User: How does an antibody grip a helix that displays oily phenylalanine rings right beside positively charged side chains? The site is on large ribosomal subunit protein uL29 from Mycolicibacterium smegmatis.

Target: MAVGTTPGELRELTDDELKDKLRESKEELFNLRFQMATGQLSNNRRLRTVRQEIARVYTVLRERELGLASGPAGEES

Starting Fv: VH: EVQLVQSGAEVKKPGESLKISCKGSGYSDTDGFFGWVRQMPGKGLEWMGIILPEISEGRYSPSFQGQVTISADKSITTAYLQWSSLKASDTAMYYCARWEIDDDEIGFYWGQGTLVTVSS VL: DIVMTQTPLSSPVTLGQPASISCRSSQSDLLNEPDANLSWLQQRPGQPPRLLIYKIFNRASGVPDRFSGSGAGTDFTLKISRVEAEDVGVYYCMQRFTAPLTFGGGTKVEIK

Computed backbone of the complex, before any changes:
């Protein structure tokens, strides 16, 4: 079973909410990578989860950009 | 073998914009850091900032925050350093550096340097 | 930010004699002790920097064994056991304990 925010949950977010989540996840990934590169961290499970969430957010944003999906407000707003 | 090749020397006037580049080769992916280092004439080395190209996320040293933009294009393993408005005090040698996250030999690979001269 | 302080600023040395360069950090690398992420770089005249030593003690590939590193806590030393003509240049310590990264002010080694 997926851990963290599911793709379905992400599709319920606005573009601004997805961008905020993306920013937060990228900040976390940067910190994890720096800690790994300095020998301070070996927790690969969290790294994989964060990468997975970033990929899911990009996928949802990409689908909206290409007109394959709509946000929660849809096109009526 | 890891290599970093920087764009050529630049002669500019104050107020002009500039973007210089650092292209890496000899590694299998974008899973590592790029950084930019300034060396003013006759002075020591100063870290300007670093970037993780995988997510386009960077950190700047305080004196460079808001003064330059560091960016990367992971698809071509290239990092960039940009000024929107150059000053005469930006005259310096600029080095890029890179290190891998998973490298057992935790070392830095250095570019050849890009000389930027800003004068009226 | 971590301040790195190098001494001396200049080290004129007779060929074949030893040289010793000191670096002090304003903080230790507590999470990585005793293997702090302290590096030494060499910059020969007109060249980019080159990694000599990483994690205090470890010579980078291709670095002669006359270069050695030591230290603990906040105090670190680079030694050149027998200075050769090609060792002329400026030497920097560099910390990767935390972001932002910082250099020491540099030590110029020259032949007198």
């Amino acid at each position: 079973m997926a851990v963290g925010t599911t793709p379905g949950e992400l599709r319920e977010l606005t573009d601004d909410e997805l961008k905020d989540k993306l920013r937060e996840s990228k900040e976390e990934l940067f910190n994890l990578r720096f800690q790994m590169a300095t020998g301070q961290l070996s927790n690969n499970r969290r790294l994989r989860t964060v990468r997975q969430e970033i990929a899911r957010v990009y996928t949802v944003l990409r689908e909206r950009e290409l007109g394959l999906a709509s946000g929660p407000a849809g096109e009526e707003s | 073998e890891v290599q970093l090749v920087q764009s050529g020397a630049e002669v500019k006037k104050p107020g002009e914009s500039l973007k210089i580049s650092c292209k890496g080769s000899g590694y299998s992916d974008t899973d590592g850091f790029f950084g930019w280092v300034r060396q003013m004439p006759g002075k020591g080395l100063e870290w300007m900032g670093i970037i993780l190209p995988e997510i386009s996320e960077g950190r700047y040293s305080p004196s460079f925050q808001g003064q330059v933009t560091i960016s990367a294009d992971k698809s071509i393993t290239t990092a960039y350093l940009q000024w929107s408005s150059l000053k005469a005090s930006d005259t310096a040698m600029y080095y890029c550096a890179r290190w891998e996250i998973d490298d057992d030999e935790i070392g830095f690979y250095w570019g050849q340097g890009t000389l930027v001269t800003v004068s009226s | 930010d971590i301040v790195m302080t190098q001494t001396p600023l200049s080290s004129p040395v007779t060929l074949g004699q030893p040289a010793s360069i000191s670096c002090r950090s304003s903080q230790s690398d507590l999470l990585n002790e005793p293997d702090a992420n302290l590096s030494w770089l060499q910059q020969r005249p007109g060249q980019p920097p080159r990694l000599l030593i990483y994690k205090i003690f470890n010579r980078a590939s291709g670095v002669p064994d006359r270069f050695s590193g030591s230290g603990a806590g906040t105090d670190f030393t680079l030694k050149i056991s027998r200075v050769e003509a090609e060792d002329v240049g400026v030497y920097y310590c560099m910390q990767r304990f935390t972001a932002p990264l910082t250099f020491g002010g540099g030590t110029k080694v020259e032949i007198k």

Reply: It has to cover the rings while leaving the charges with water or polar partners. All structures here are model-generated, and all binding effects are computed from them rather than measured. HC and LC mark the binder's heavy and light chains, each numbered sequentially.

At the start, HC Phe33 and Ile50 lie against target Phe30 and Phe34, while HC Asp31 and Glu54 form salt bridges with target Arg33 and Arg51. The LC hydrogen-bonds to the helix end and following loop, at target Ala37, Thr38 and Gln40.

User: What happens with HC Leu52Tyr, LC Glu33Asn and LC Arg96Thr?

Reply: This variant is predicted to bind better and becomes the working design. HC Tyr52, in CDR-H2, keeps leucine's contacts with target Phe30 and Arg33, reaches Leu29 and hydrogen-bonds to Arg51. A ring with a polar tip plausibly suits this mixed surface, though its effect is not isolated. LC Thr96 trades a hydrogen bond to the target Ala37 backbone for contact with Thr38, and LC position 33 stays off the target. HC Glu54 loses its bridge to target Arg33.

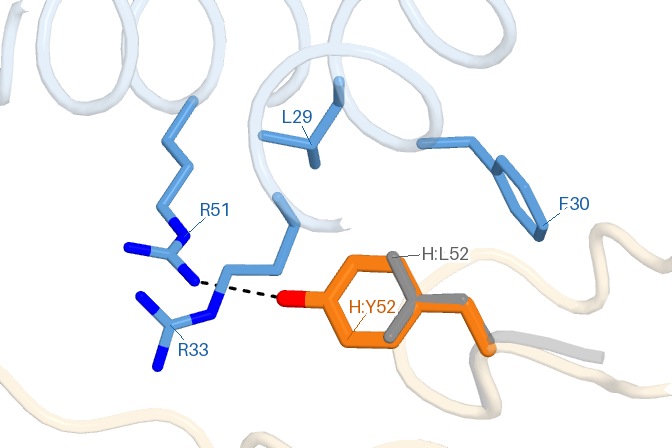
HC Leu52Tyr beside target Leu29, Phe30, Arg33 and Arg51, with the old side chain gray, the new orange and the target blue. Here and below, any dashes link polar atoms that lie close in one sampled model; some don't hold up in repeat predictions, and the text doesn't count them.

User: And HC Ile101Gln with LC Ala99Thr?

Reply: The modelled interaction gets stronger, so both carry forward. In CDR-H3, HC position 101 shifts from target Arg33 and Ala37 to Met36. LC Thr99, in CDR-L3, rests against target Phe34, which alanine only grazes. Either change could be responsible, and the gain comes despite HC Ile55 leaving target Phe30.

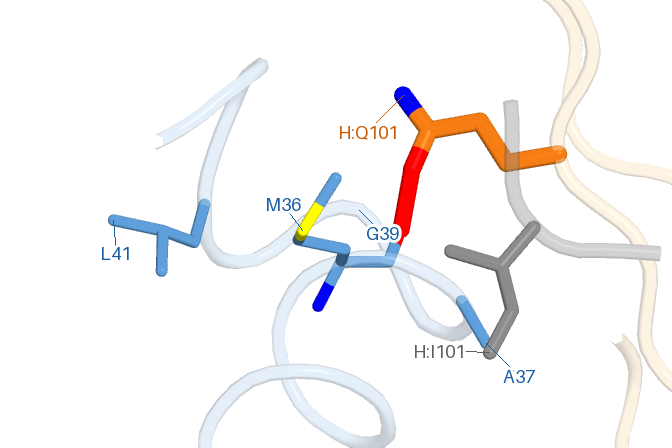
HC Ile101Gln near target Met36 and Ala37, with the old binder laid onto the new pose.

User: What about LC Thr98Lys and Thr99Leu?

Reply: Predicted binding is about the same, and the working design stands. LC Leu99 spans target Phe30 as well as Phe34, while LC Lys98 loses threonine's faint touch on Phe34. The extra coverage may be offset by losses elsewhere, including the bridge from HC Glu54 to target Arg51.

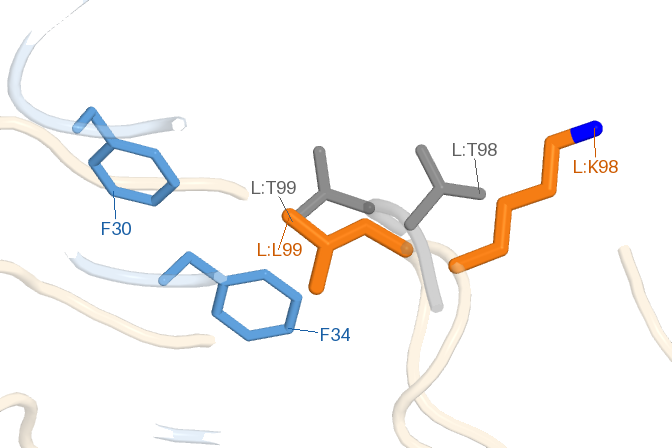
LC Thr98Lys and Thr99Leu with target Phe30 and Phe34.

User: How do HC Phe33Leu, HC Asp102Glu and LC Asn37Ile fare?

Reply: By the model, binding is about as likely as before, so none is kept. HC Leu33, in CDR-H1, retains target Arg33, Phe34 and Ala37 but loses Phe30. LC Ile37 touches target Thr38 and Gln40, but its side chain cannot make asparagine's hydrogen bond to the Thr38 backbone. Neither acid at HC position 102 makes lasting contact.

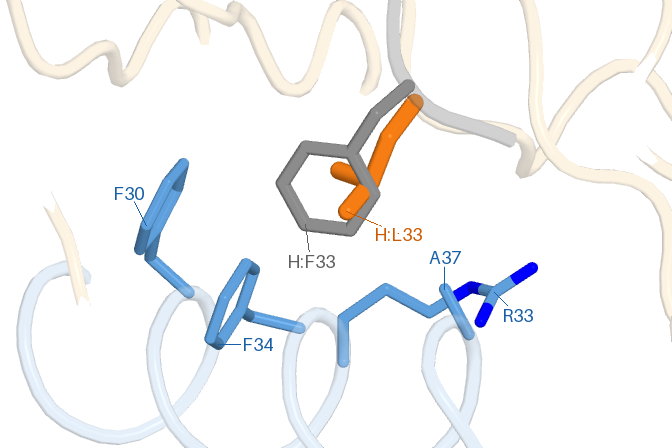
HC Phe33Leu among target Phe30, Arg33, Phe34 and Ala37.

User: Suppose HC Phe33Leu comes with HC Gly58Val and Trp99Leu.

Reply: That combination is expected to be a stronger binder and becomes the working design. HC Leu33 holds target Arg33 and Phe34, giving up Phe30 and Ala37. HC position 58 remains off the target, and HC position 99 only brushes target Ala37 and Thr38 with either side chain. Elsewhere, HC Asp29 gains a bridge to target Arg33, and HC Ile55 regains target Phe30. The loops may settle differently, since the substituted residues' own contacts do not explain the gain.

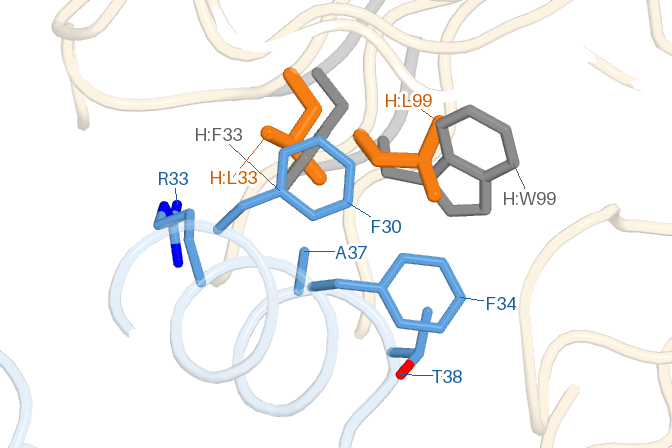
HC Phe33Leu and Trp99Leu with target Phe30, Arg33, Phe34, Ala37 and Thr38.

User: What does LC Asp35Asn do alone?

Reply: It leaves the modelled interaction essentially unchanged and is dropped. Asparagine hydrogen-bonds to the target Gly39 backbone, where aspartate has no stable contact. A bond on this loop may simply replace one with water.

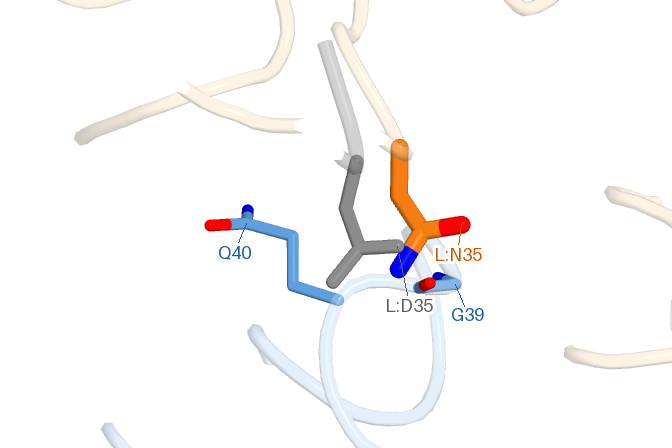
LC Asp35Asn near target Gly39 and Gln40.

User: The next step pairs HC Glu100Ala with LC Phe97Leu. What follows?

Reply: The pair is predicted to bind slightly better and is kept. HC position 100 skims target Arg33 and Ala37 before and after. LC position 97 bonds to target Gln40 through its own backbone, which either residue can supply. These contacts leave the small gain unexplained.

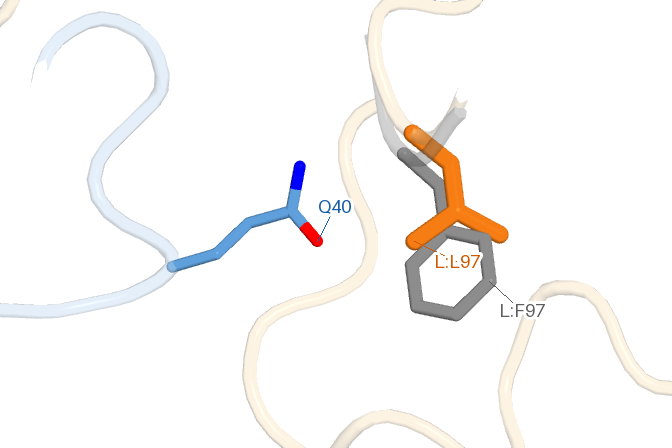
LC Phe97Leu beside target Gln40.

User: What about LC Asn37Ile by itself?

Reply: Expected binding hardly moves, so asparagine stays. This CDR-L1 position loses its contact with target Gln40, but neighbouring LC Ala36 picks it up, suggesting that the loop can compensate.

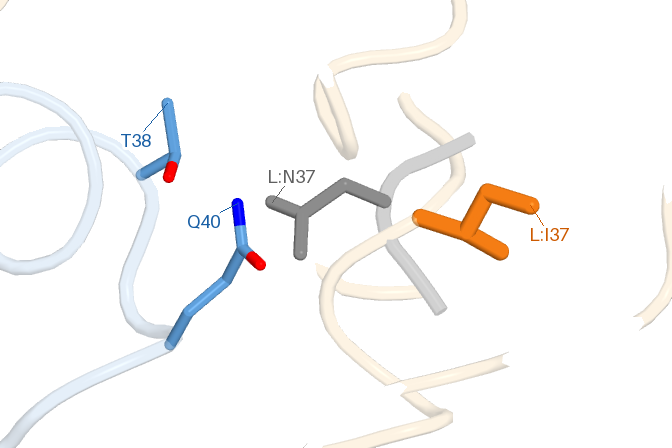
LC Asn37Ile with target Thr38 and Gln40.

User: And LC Asn37Ile together with HC Glu57Gly?

Reply: The prediction is level with the working design, and neither is adopted. Here LC Ile37 touches target Thr38 as well as Gln40. HC Gly57 loses glutamate's contact with target Lys26 and only just reaches Phe30, which hints that the glutamate contributes little.

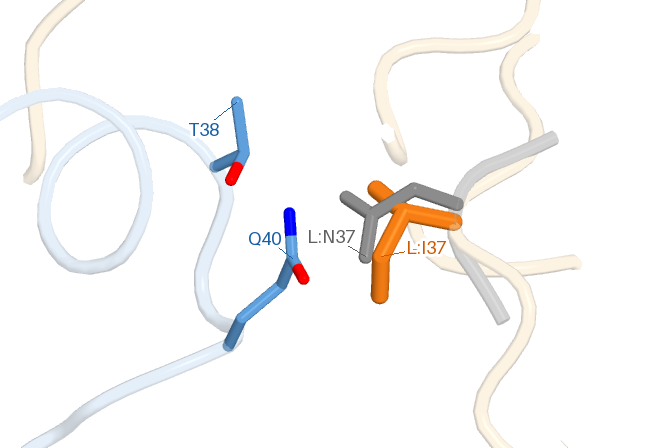
LC Asn37Ile near target Thr38 and Gln40.

User: What comes of LC Leu31Ala and Leu101Ile?

Reply: The variant is predicted to bind about equally well and is set aside. LC position 31 has no steady contact either way, and LC Ile101 meets target Phe34 as leucine does. That ring apparently accepts either aliphatic shape.

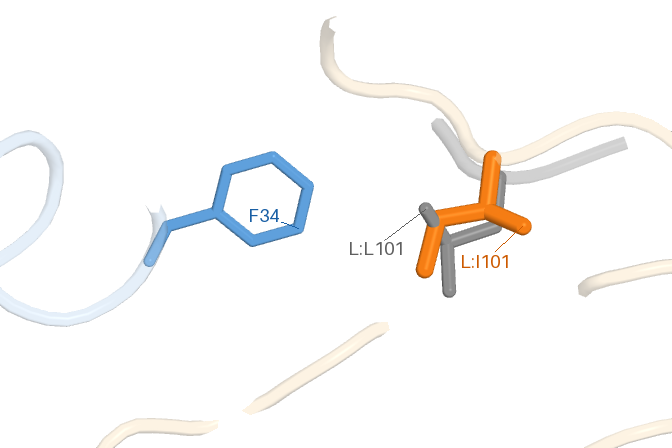
LC Leu101Ile against target Phe34.

User: How about HC Leu33His?

Reply: It is expected to be a much weaker binder, so leucine stays. Histidine keeps target Arg33 and Phe34 and even adds Phe30, so more contact need not help. Its polar ring is probably costly to bury between phenylalanines and beside an arginine, where nonpolar leucine and phenylalanine are both tolerated. The LC also loses some packing against target Thr38 and Gln40.

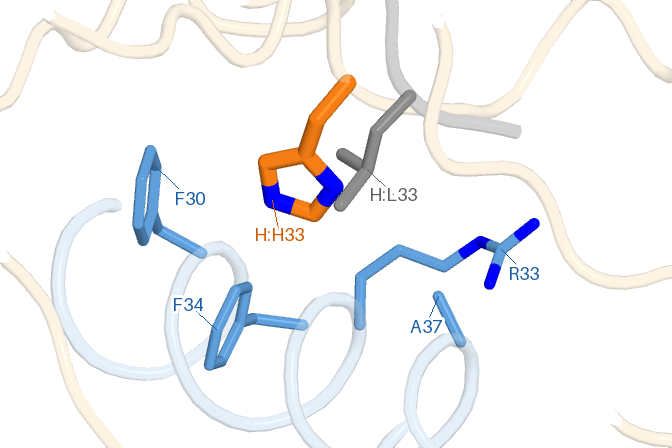
HC Leu33His among target Phe30, Arg33, Phe34 and Ala37.

User: What happens with HC Asp29Phe, HC Glu54Ala and LC Asn37Ala?

Reply: This design is far less likely to bind, by the model, and is discarded. In the working design, HC Asp29 and Glu54 pair with target Arg33 and Arg51 respectively, and LC Asn37 touches target Gln40. The variant cannot be placed reliably, so its contacts are unknown. Removing acids that face arginines is a plausible cause, but no single substitution can be blamed.

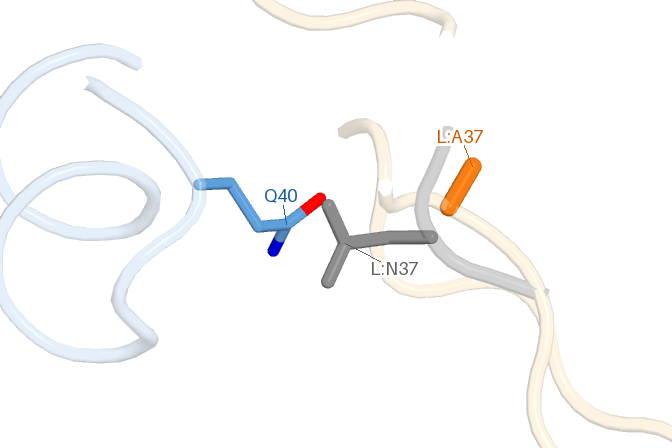
LC Asn37Ala near target Gln40, with the old binder laid onto the new pose.

User: And HC Glu57Tyr?

Reply: The modelled interaction gets stronger, and tyrosine joins the working design. Where glutamate touches only target Lys26, tyrosine lies across Lys26, Glu27 and Phe30. Its broad ring likely covers this helix face better, and it removes a negative charge near target Glu27. Glycine also removes that charge, without a gain in its step, so packing seems the better explanation. HC Ile55 and Arg59 also gain hydrogen bonds to target Lys26 and Asn31 respectively.

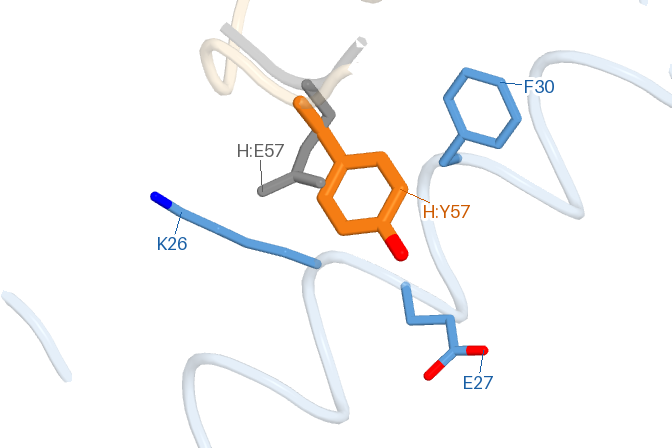
HC Glu57Tyr with target Lys26, Glu27 and Phe30.

User: What does LC Leu97Tyr do?

Reply: Predicted binding holds steady, and leucine remains. The hydrogen bond from the binder's backbone to target Gln40 persists, as it does with phenylalanine, so this side chain seems to matter little.

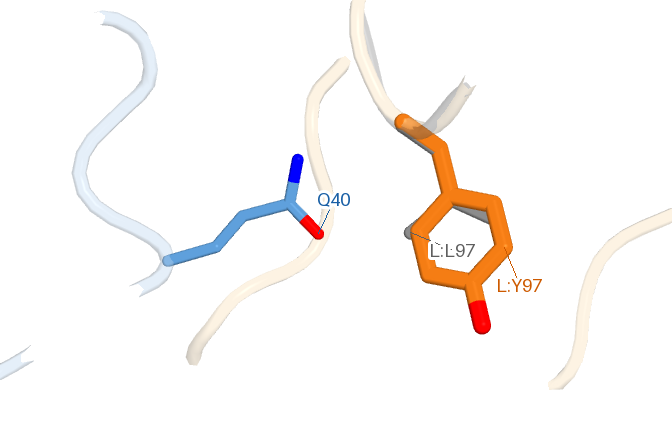
LC Leu97Tyr beside target Gln40.

User: How does HC Tyr57Phe compare?

Reply: It is expected to be a similar binder, so tyrosine is retained. Phenylalanine covers the same target Lys26, Glu27 and Phe30, suggesting that the ring does the work and the hydroxyl is dispensable.

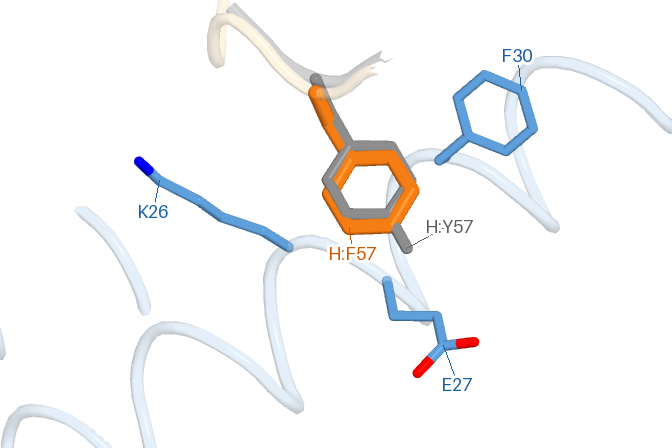
HC Tyr57Phe with target Lys26, Glu27 and Phe30.

User: What about HC Asp29Glu?

Reply: The modelled interaction is much the same, and the substitution is not kept. By now HC Asp29 only grazes target Arg33, and the longer glutamate finds no stable partner. The position looks peripheral in this design.

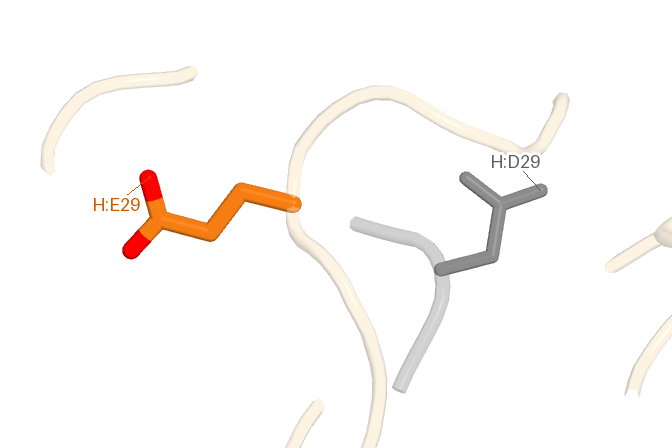
HC Asp29Glu, with the old binder laid onto the new pose and no target residue close enough to draw.

User: And HC Asp29Gln, Tyr52Thr and Tyr57Asp together?

Reply: They are predicted to bind far worse, leaving the working design in place. HC Thr52 keeps target Phe30 and Arg33 but loses Leu29 and the hydrogen bond to Arg51. HC Asp57 still touches target Phe30, but loses Lys26 and puts a negative charge beside Glu27. HC Gln29 makes no lasting contact, and HC Asp31 loses its bridges to target Arg33 and Arg51. Lost ring coverage, repulsion and broken salt bridges may all contribute.

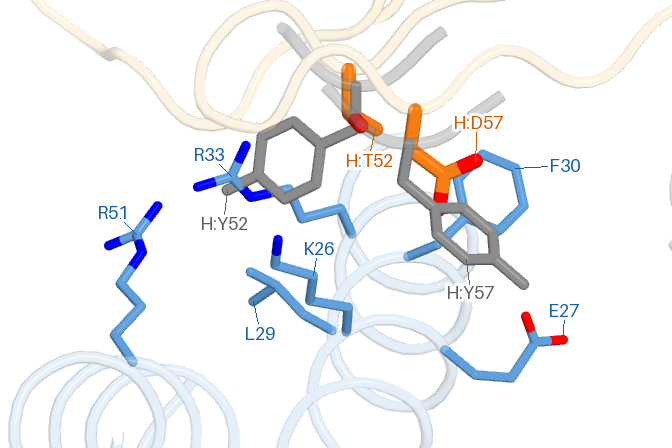
HC Tyr52Thr and Tyr57Asp with target Lys26, Glu27, Leu29, Phe30, Arg33 and Arg51.

User: Which design comes out best overall?

Reply: The working design reached with HC Glu57Tyr: VH: EVQLVQSGAEVKKPGESLKISCKGSGYSDTDGLFGWVRQMPGKGLEWMGIIYPEISYVRYSPSFQGQVTISADKSITTAYLQWSSLKASDTAMYYCARLAQDDDEIGFYWGQGTLVTVSS VL: DIVMTQTPLSSPVTLGQPASISCRSSQSDLLNNPDANLSWLQQRPGQPPRLLIYKIFNRASGVPDRFSGSGAGTDFTLKISRVEAEDVGVYYCMQTLTTPLTFGGGTKVEIK

It carries HC Phe33Leu, Leu52Tyr, Glu57Tyr, Gly58Val, Trp99Leu, Glu100Ala and Ile101Gln, plus LC Glu33Asn, Arg96Thr, Phe97Leu and Ala99Thr. It is predicted to bind far better than the start, with moderate confidence in the modelled interface.

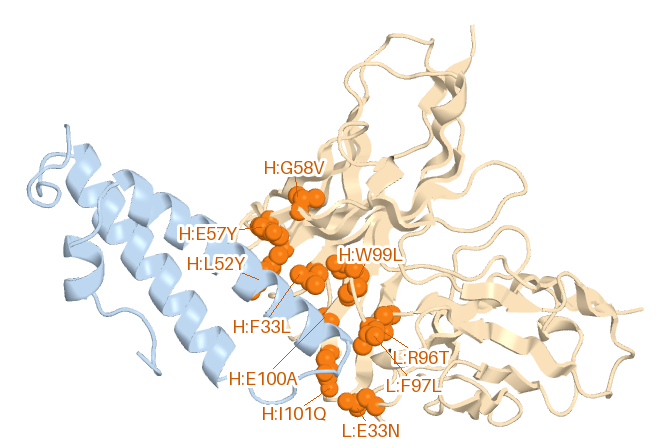
The final complex, with the target pale blue, the binder pale orange and side chains that differ from the start as orange spheres.

User: So what does this target want from a binder?

Reply: The predictions favor aromatic rings in CDR-H2 around target Phe30: tyrosine or phenylalanine at HC position 57 and, on evidence from combined substitutions, tyrosine at HC position 52. They favor a nonpolar residue at HC position 33, which covers target Phe34 together with LC Thr99 and an aliphatic LC residue 101. The favored designs also keep acids at HC positions 31 and 54, facing target Arg33 and Arg51. Along target Thr38 to Gln40, hydrogen bonds largely involve backbone atoms, and LC positions 35, 37 and 97 tolerate some variety.

The predictions argue against histidine at HC position 33. Less directly, they argue against stripping the acids that face the arginines, or replacing the CDR-H2 rings with small polar residues, particularly an acid beside target Glu27.